Scientist: The binder covers a largely acidic surface of helix, strand and loop on an ArsR family transcriptional regulator from Halobacteria. It is a nanobody, and both chains are numbered sequentially.

The target sequence, possibly a single domain, is MVRAYVMIDAGAGDAAKLVDAVLGVTQVAEAHVVAGDYDIIAEVEAEAVGEVMSTVATAIRDIDGIDDTRTYVCLD

The starting nanobody is QVQLQESGGGVVGPGGSLRLACAFSGRLPGGYEIAWFRQTPGEERDFVAAIKWRSGYTSYGDFVEGRFTITRDNAKNTVNLQMNFLKPEDTADYYCAARWSGRSSNDYDYWGQGTQVTVSS

Modelled complex:
């Protein structure tokens, strides 16, 4: 099991609706609106790091209203 | 190992209600989705509803049409399916299942034994 945190920049979008869309991504276990440089944090689980970096991150970035993502893979 | 047990099935008249429960033992070691499926003899299993255990995010099969509600009770390790306005076509064996959300396949890791729901006309 690989765990990662995806920081999400939601341009001018509705953060509450975008959180719902993020939660709809299969590998997303939790998601929350946050304060700071990003708008949403998602906790992601997958079988491999490659899946997180390509498949899961792409699925999140493809959600309408998301400008950018940054992924932090857990090493523990 | 997670073990699932369904309860609450029975016989009810059209328009009636039933509440199914899926109790599981053990701790889910990650982001798990708990789902209800149903099956009638000679047909494939149909997806009824699912809930992500940690977030509470829910989804429903199209045929549900707002009649069923899936909920969780974290304290009791239970997922419930409230079934309202039951129709004869809802007659089926209902199964609780669990899958790890990070799994590449759509296969479910654990299955209950099923509980029969009969809506008699």
């Amino acid at each position: 099991m690989v765990r990662a945190y995806v920081m999400i920049d939601a341009g001018a979008g509705d953060a509450a609706k975008l959180v719902d869309a993020v939660l709809g991504v299969t590998q997303v276990a939790e998601a929350h609106v946050v304060a700071g440089d990003y708008d949403i944090i998602a906790e992601v689980e997958a079988e491999a790091v490659g899946e997180v970096m390509s498949t899961v991150a792409t699925a999140i970035r493809d959600i309408d209203g998301i400008d950018d993502t940054r992924t932090y893979v857990c090493l523990d | 190992q997670v073990q699932l047990q369904e309860s609450g099935g029975g016989v009810v008249g059209p328009g009636g209600s039933l509440r199914l429960a899926c109790a599981f033992s053990g701790r889910l070691p990650g982001g798990y989705e708990i789902a209800w499926f149903r099956q009638t003899p000679g047909e494939e299993r149909d997806f009824v509803a699912a809930i992500k255990w940690r977030s509470g995010y829910t989804s429903y099969g199209d045929f549900v049409e707002g009649r069923f509600t899936i909920t969780r009770d974290n304290a009791k390790n239970t997922v419930n399916l409230q079934m309202n306005f039951l129709k004869p076509e809802d007659t089926a064996d209902y199964y609780c299942a669990a899958r790890w959300s990070g799994r590449s396949s759509n296969d479910y890791d654990y299955w209950g034994q099923g509980t029969q729901v009969t809506v008699s006309s």

Colleague: Every structure and outcome here comes from a computational prediction, not an experiment. Each variant is compared with the incumbent, the best design so far.

Scientist: Is R54->Y, in the binder's CDR2, likely to gain or lose affinity?

Colleague: Likely to lose a great deal. R54 rests against the target's E30 and forms salt bridges with E30, E43 and E45. Neutral tyrosine cannot supply that charge pairing, though the variant has no reliable pose in which to inspect new contacts.

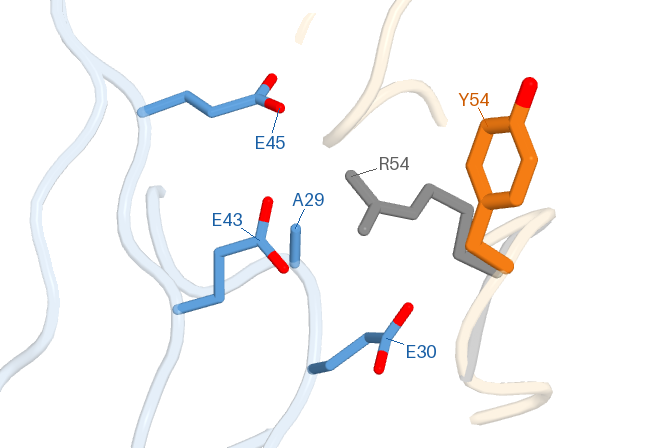
R54->Y overlaid on the incumbent's pose near E30, E43 and E45, with the old side chain gray, the new one orange and target residues blue. In every panel, a dashed line is a polar contact in that particular model; the text counts only contacts that most of the models share.

Scientist: Is binding worse or better with G31->S, in CDR1?

Colleague: Better, the prediction says. Serine keeps glycine's backbone hydrogen bond to the target's E45 and adds packing against A29, so it plausibly fills a little spare room. This variant becomes the incumbent.

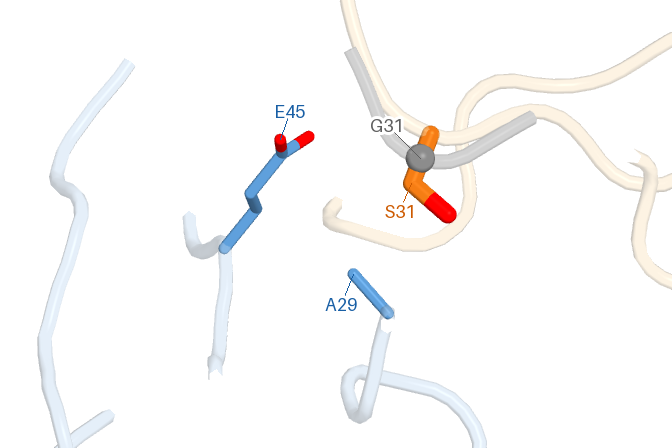
G31->S beside target residues A29 and E45.

Scientist: With S101->Q, in CDR3, does the nanobody hold on as well as before?

Colleague: Yes, and it is predicted to hold even better. Serine only grazes the target's T26 and Q27, whereas glutamine's longer reach lets it hydrogen-bond to the backbone of T26 and V28, which probably explains the gain. The binder's K52 gives up its bonds to those same residues. Meanwhile, the binder's S31 trades A29 packing for a second hydrogen bond to E45, and its S104 gains one to E51. The incumbent now carries both S31 and Q101.

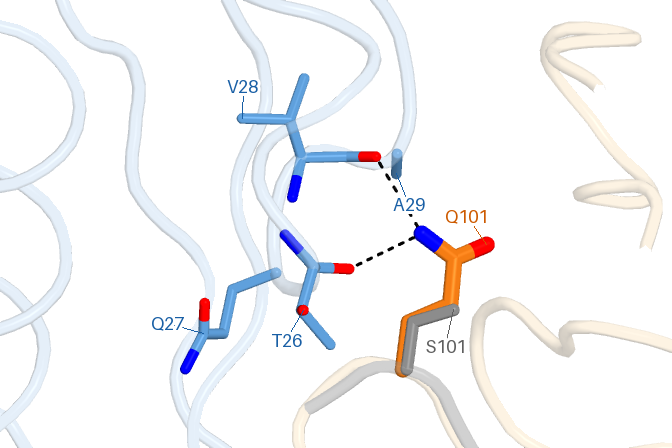
S101->Q beside target residues T26, Q27, V28 and A29.

Scientist: What does S31->R do to the bound state?

Colleague: The modelled bound state is strongly destabilised. Arginine keeps the backbone bond to the target's E45 and forms a salt bridge with E43, but serine's extra bond is gone and the new charge sits near the target's R3. The binder's R54 also loses its bridges to E43 and E45, suggesting that the bulky newcomer disrupts a better arrangement.

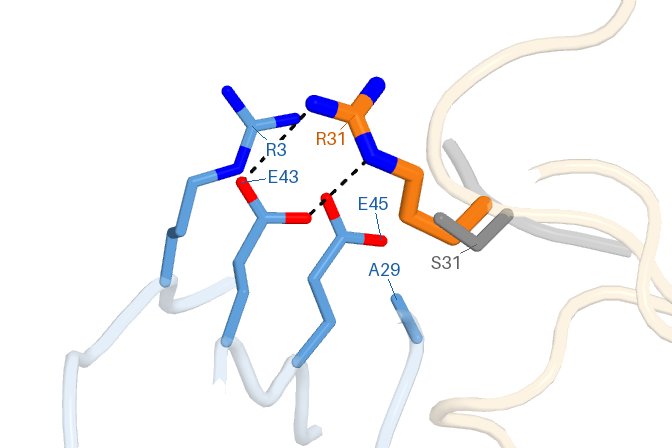
S31->R among target residues R3, A29, E43 and E45.

Scientist: In the model, does R54->I tighten or loosen the complex?

Colleague: It loosens it. Isoleucine still lies against the target's E30, but forms none of arginine's salt bridges. The binder's K52 regains backbone bonds to T26 and V28, apparently too little to compensate.

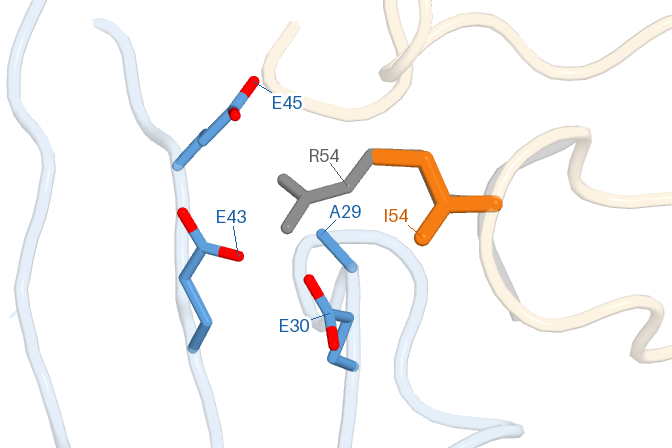
R54->I near target residues E30, E43 and E45.

Scientist: If R54->S were the only difference from the incumbent, would binding remain the same?

Colleague: No, it is expected to decrease. Serine just brushes the target's A29 and E30, with no salt bridges. Aromatic, aliphatic and small polar replacements all fall short here, which points to a need for arginine's charge and reach.

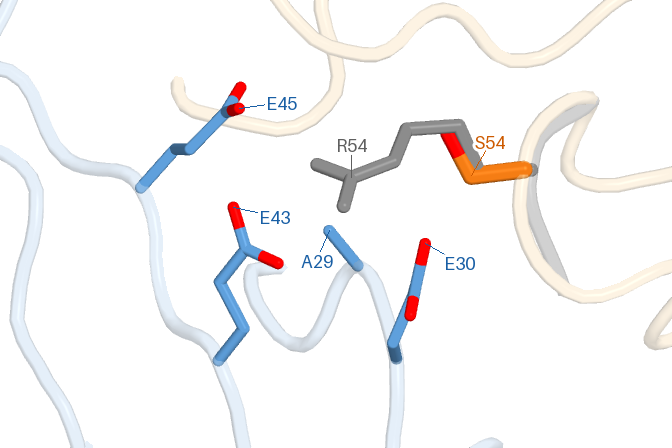
R54->S near target residues A29, E30, E43 and E45.

Scientist: Should G102->S, in CDR3, gain or lose affinity?

Colleague: It is predicted to lose heavily. Glycine makes a backbone-to-backbone hydrogen bond with the target's E47. Serine lies against E45 and A46 but lacks that bond, and the binder's S104 lets go of E51. Even a small side chain may disturb how this loop sits.

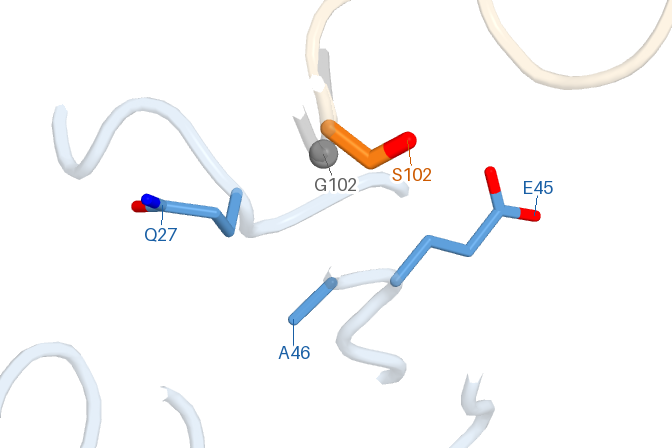
G102->S beside target residues Q27, E45 and A46.

Scientist: Is binding to the target worse or better with S31->I?

Colleague: Much worse, as computed. The model cannot place this variant with confidence, so its contacts are unknown. Isoleucine has no hydroxyl to offer the target's E45, and its branched bulk may fit poorly where serine sits.

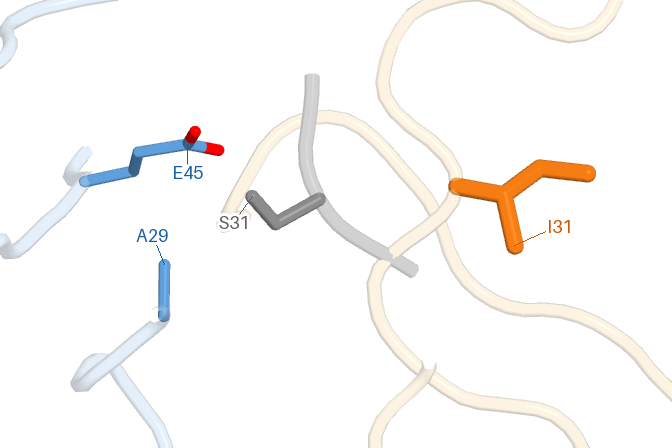
S31->I overlaid on the incumbent's pose beside target residues A29 and E45.

Scientist: Does the S104->Y variant, changed in CDR3, keep its hold on the target?

Colleague: Yes, about as well, by prediction. Serine hydrogen-bonds to the target's E47 and E51, with a further backbone bond to E47. Tyrosine keeps only the backbone bond and packs against E51, which may offset the loss. With no clear gain, the incumbent keeps serine.

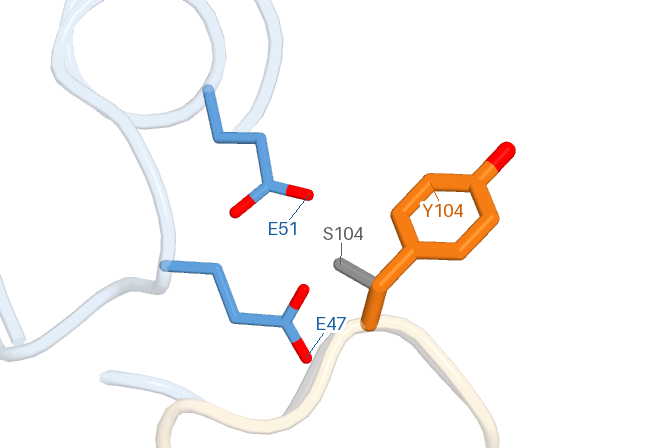
S104->Y beside target residues E47 and E51.

Scientist: How would you characterise the impact of S31->H on the bound state?

Colleague: It is greatly destabilised in the model. Histidine packs against the target's A29, E43 and E45 and hydrogen-bonds to E43, but both of serine's bonds to E45 vanish. As with arginine here, the binder's R54 loses its bridges to E43 and E45, so the new contacts seem to come at a neighbour's expense.

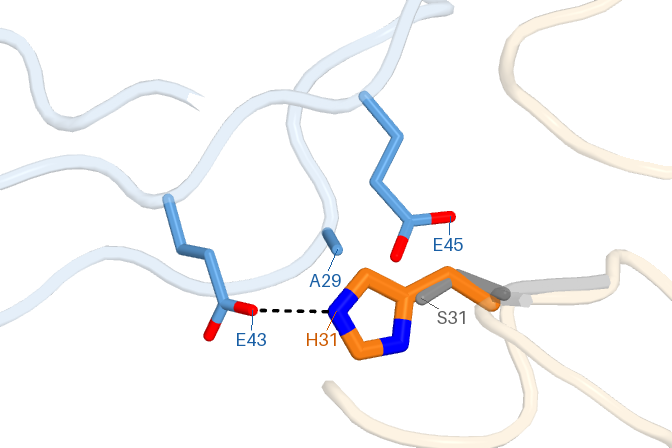
S31->H among target residues A29, E43 and E45.

Scientist: Is the complex tighter or looser with G102->N?

Colleague: The predicted complex is far looser. Asparagine preserves the backbone bond to the target's E47 and settles against E45 and A46, while the binder's W100 loses its contacts with both E45 and A46. Keeping the backbone bond therefore seems insufficient when a side chain intrudes on this space.

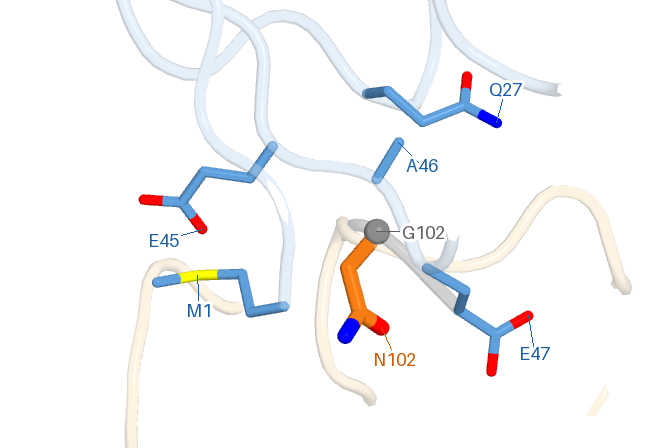
G102->N among target residues M1, E45, A46 and E47.

Scientist: With S31->D as the sole change, would binding stay the same?

Colleague: No, computed binding falls. Aspartate keeps the backbone bond to the target's E45 and touches A29, but serine's additional bond is lost, as is the bond from the binder's Q101 to T26. Negative charge is probably also unwelcome beside these glutamates.

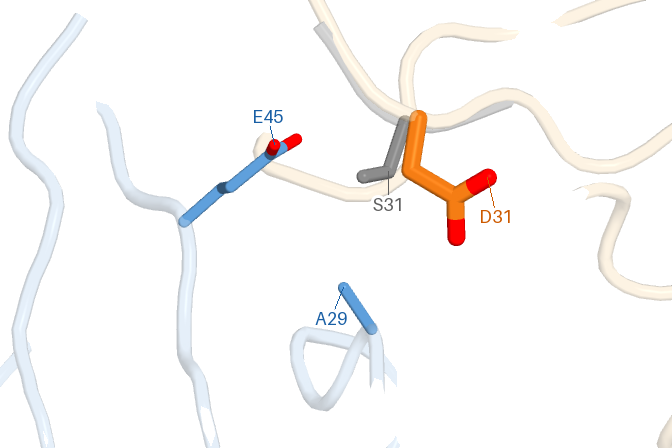
S31->D beside target residues A29 and E45.

Scientist: Is affinity likely to rise or fall with W100->K, in CDR3?

Colleague: It is expected to fall sharply. Tryptophan spreads across the target's M1, E45, A46 and E47 and hydrogen-bonds to E45. The lysine variant yields no trustworthy pose. Its charge might seem to suit the glutamates, but a thin, flexible chain presumably cannot stand in for the broad ring.

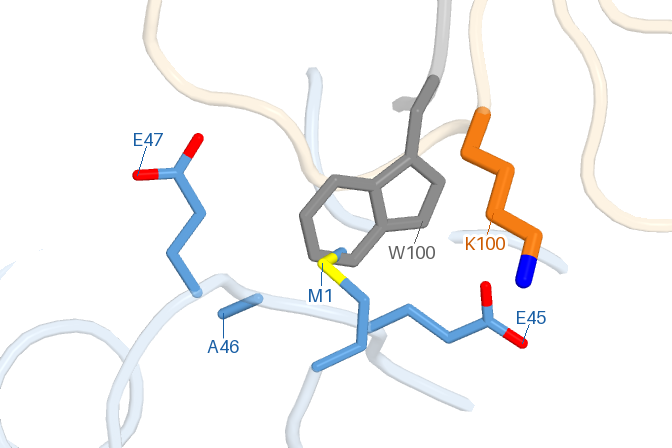
W100->K near target residues M1, E45, A46 and E47.

Scientist: Is binding worse or better with Y57->I, in CDR2?

Colleague: Worse, in the prediction. Tyrosine covers D20, L23 and G24 on a target helix, while isoleucine reaches only L23. The binder's S104 also loses its bond to E51. The ring's breadth seems to matter more than hydrophobicity alone.

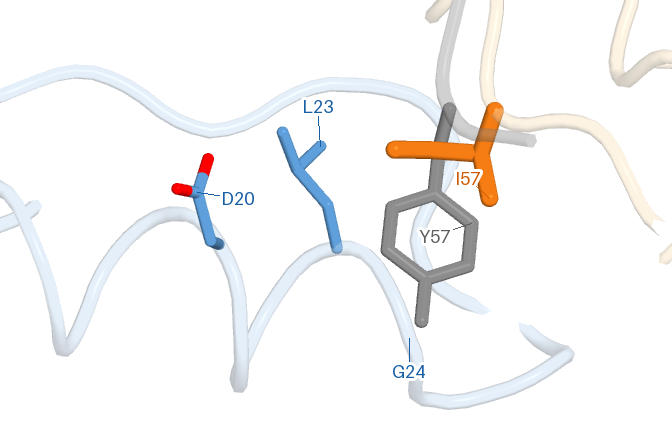
Y57->I against target residues D20, L23 and G24.

Scientist: Does the nanobody hold on as firmly with S31->N?

Colleague: No, its modelled hold is weaker. Asparagine keeps only the backbone bond to the target's E45, touches A29 and hydrogen-bonds to the backbone of T26 and V28. The binder's Q101 loses its bonds to that same pair, so the new bonds look like a swap that leaves serine's extra bond to E45 unreplaced.

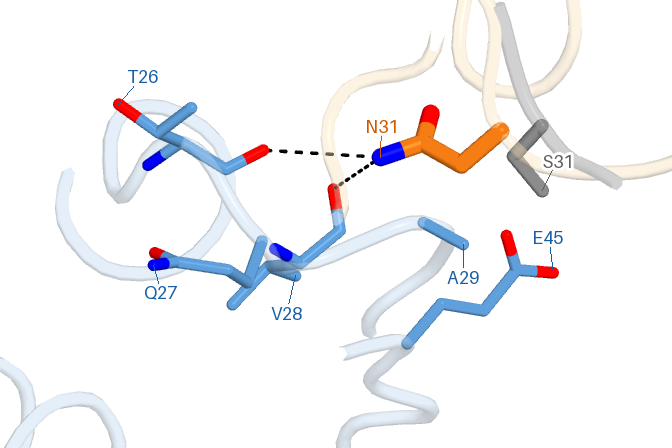
S31->N among target residues T26, V28, A29 and E45.

Scientist: How does G102->Q affect the bound state?

Colleague: It is predicted to be severely destabilised. No dependable pose emerges, so the fate of glycine's bond to the target's E47 is unknown. The result fits the idea that this position has little room for a side chain.

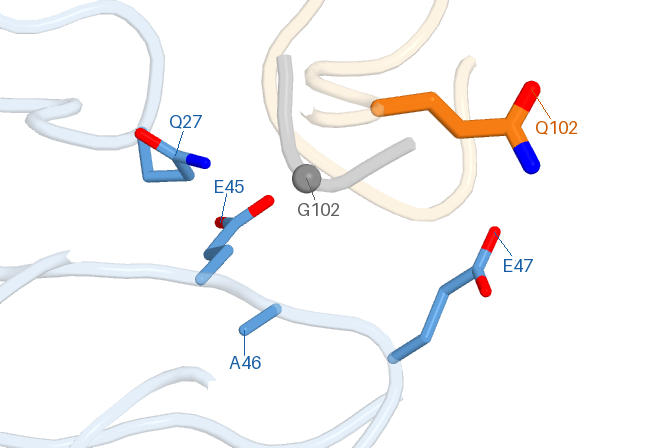
G102->Q overlaid on the incumbent's pose near target residues E45, A46 and E47.

Scientist: Does R99->F, in CDR3, tighten or loosen the modelled complex?

Colleague: It loosens it drastically. R99 makes only glancing contact with the target's T26, and the variant's placement is uncertain, so the contacts do not explain this. Arginine might support the loop's shape or contribute useful charge, but that is conjecture.

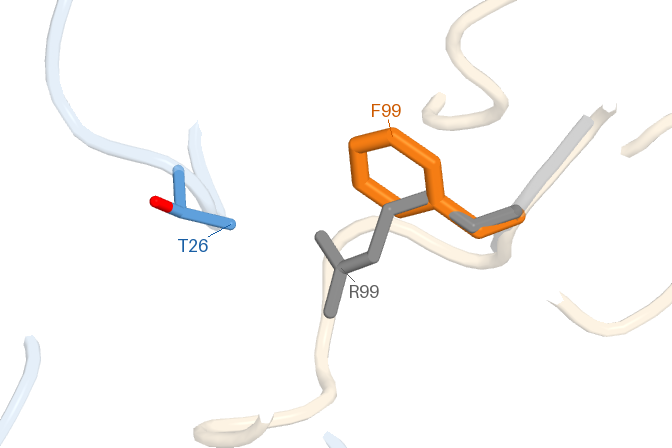
R99->F overlaid on the incumbent's pose near target residue T26.

Scientist: If only G102->L differed from the incumbent, would binding be unchanged?

Colleague: No, predicted binding drops steeply, and the model settles on no credible pose. Hydrophobic leucine fares badly just as the polar replacements do, suggesting that the close approach to the target's E47 depends on glycine's size or flexibility.

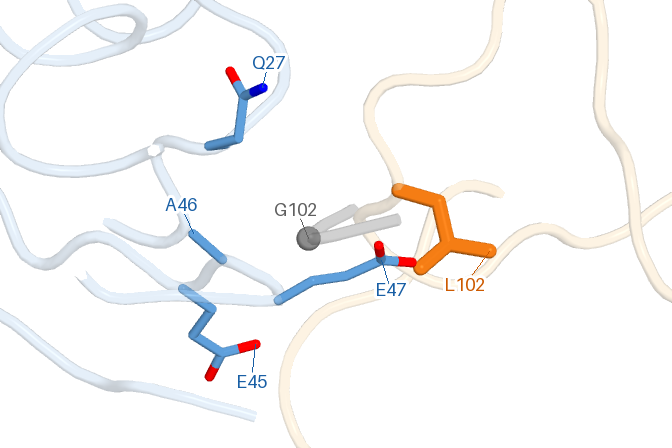
G102->L overlaid on the incumbent's pose near target residues E45, A46 and E47.

Scientist: Which design is best overall?

Colleague: The one carrying G31->S and S101->Q. It is predicted to bind far better than the starting nanobody, with moderate confidence in its interface.

Its sequence is QVQLQESGGGVVGPGGSLRLACAFSGRLPGSYEIAWFRQTPGEERDFVAAIKWRSGYTSYGDFVEGRFTITRDNAKNTVNLQMNFLKPEDTADYYCAARWQGRSSNDYDYWGQGTQVTVSS

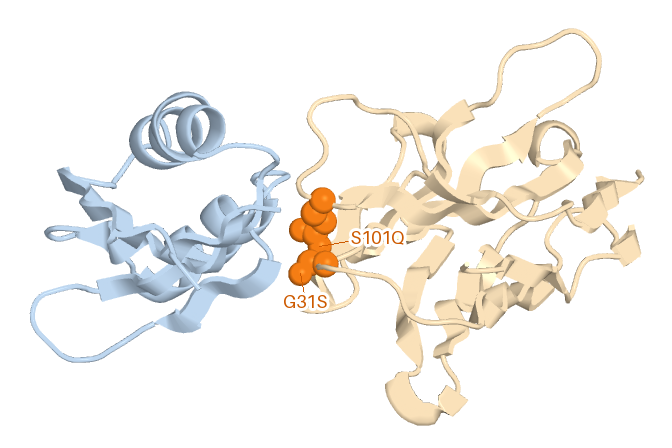
The whole final complex, with the target pale blue, the binder pale orange and the side chains from G31->S and S101->Q as orange spheres.

Scientist: So what does this target want from a binder?

Colleague: The predictions favor arginine at binder position 54, bridging the target's E30, E43 and E45, with a small serine at 31 bonding to E45. They favor broad aromatic rings for packing: W100 over the target's M1 and E45 to E47, and Y57 on its helix. Long polar side chains suit the target's exposed backbone, with Q101 reaching T26 and V28 and K52 reaching L23 and V25, although K52 itself is never varied. Position 102 does best as glycine, bonding to the backbone of E47, while 104 accepts serine or tyrosine.

The things to avoid are anything larger than serine at 31, a side chain at 102, a neutral residue at 54 and the loss of either aromatic ring. R99 is best kept too, despite its slight contact. Even on this acidic surface, added positive charge is no sure gain, and a new contact can cost a neighbouring residue its own.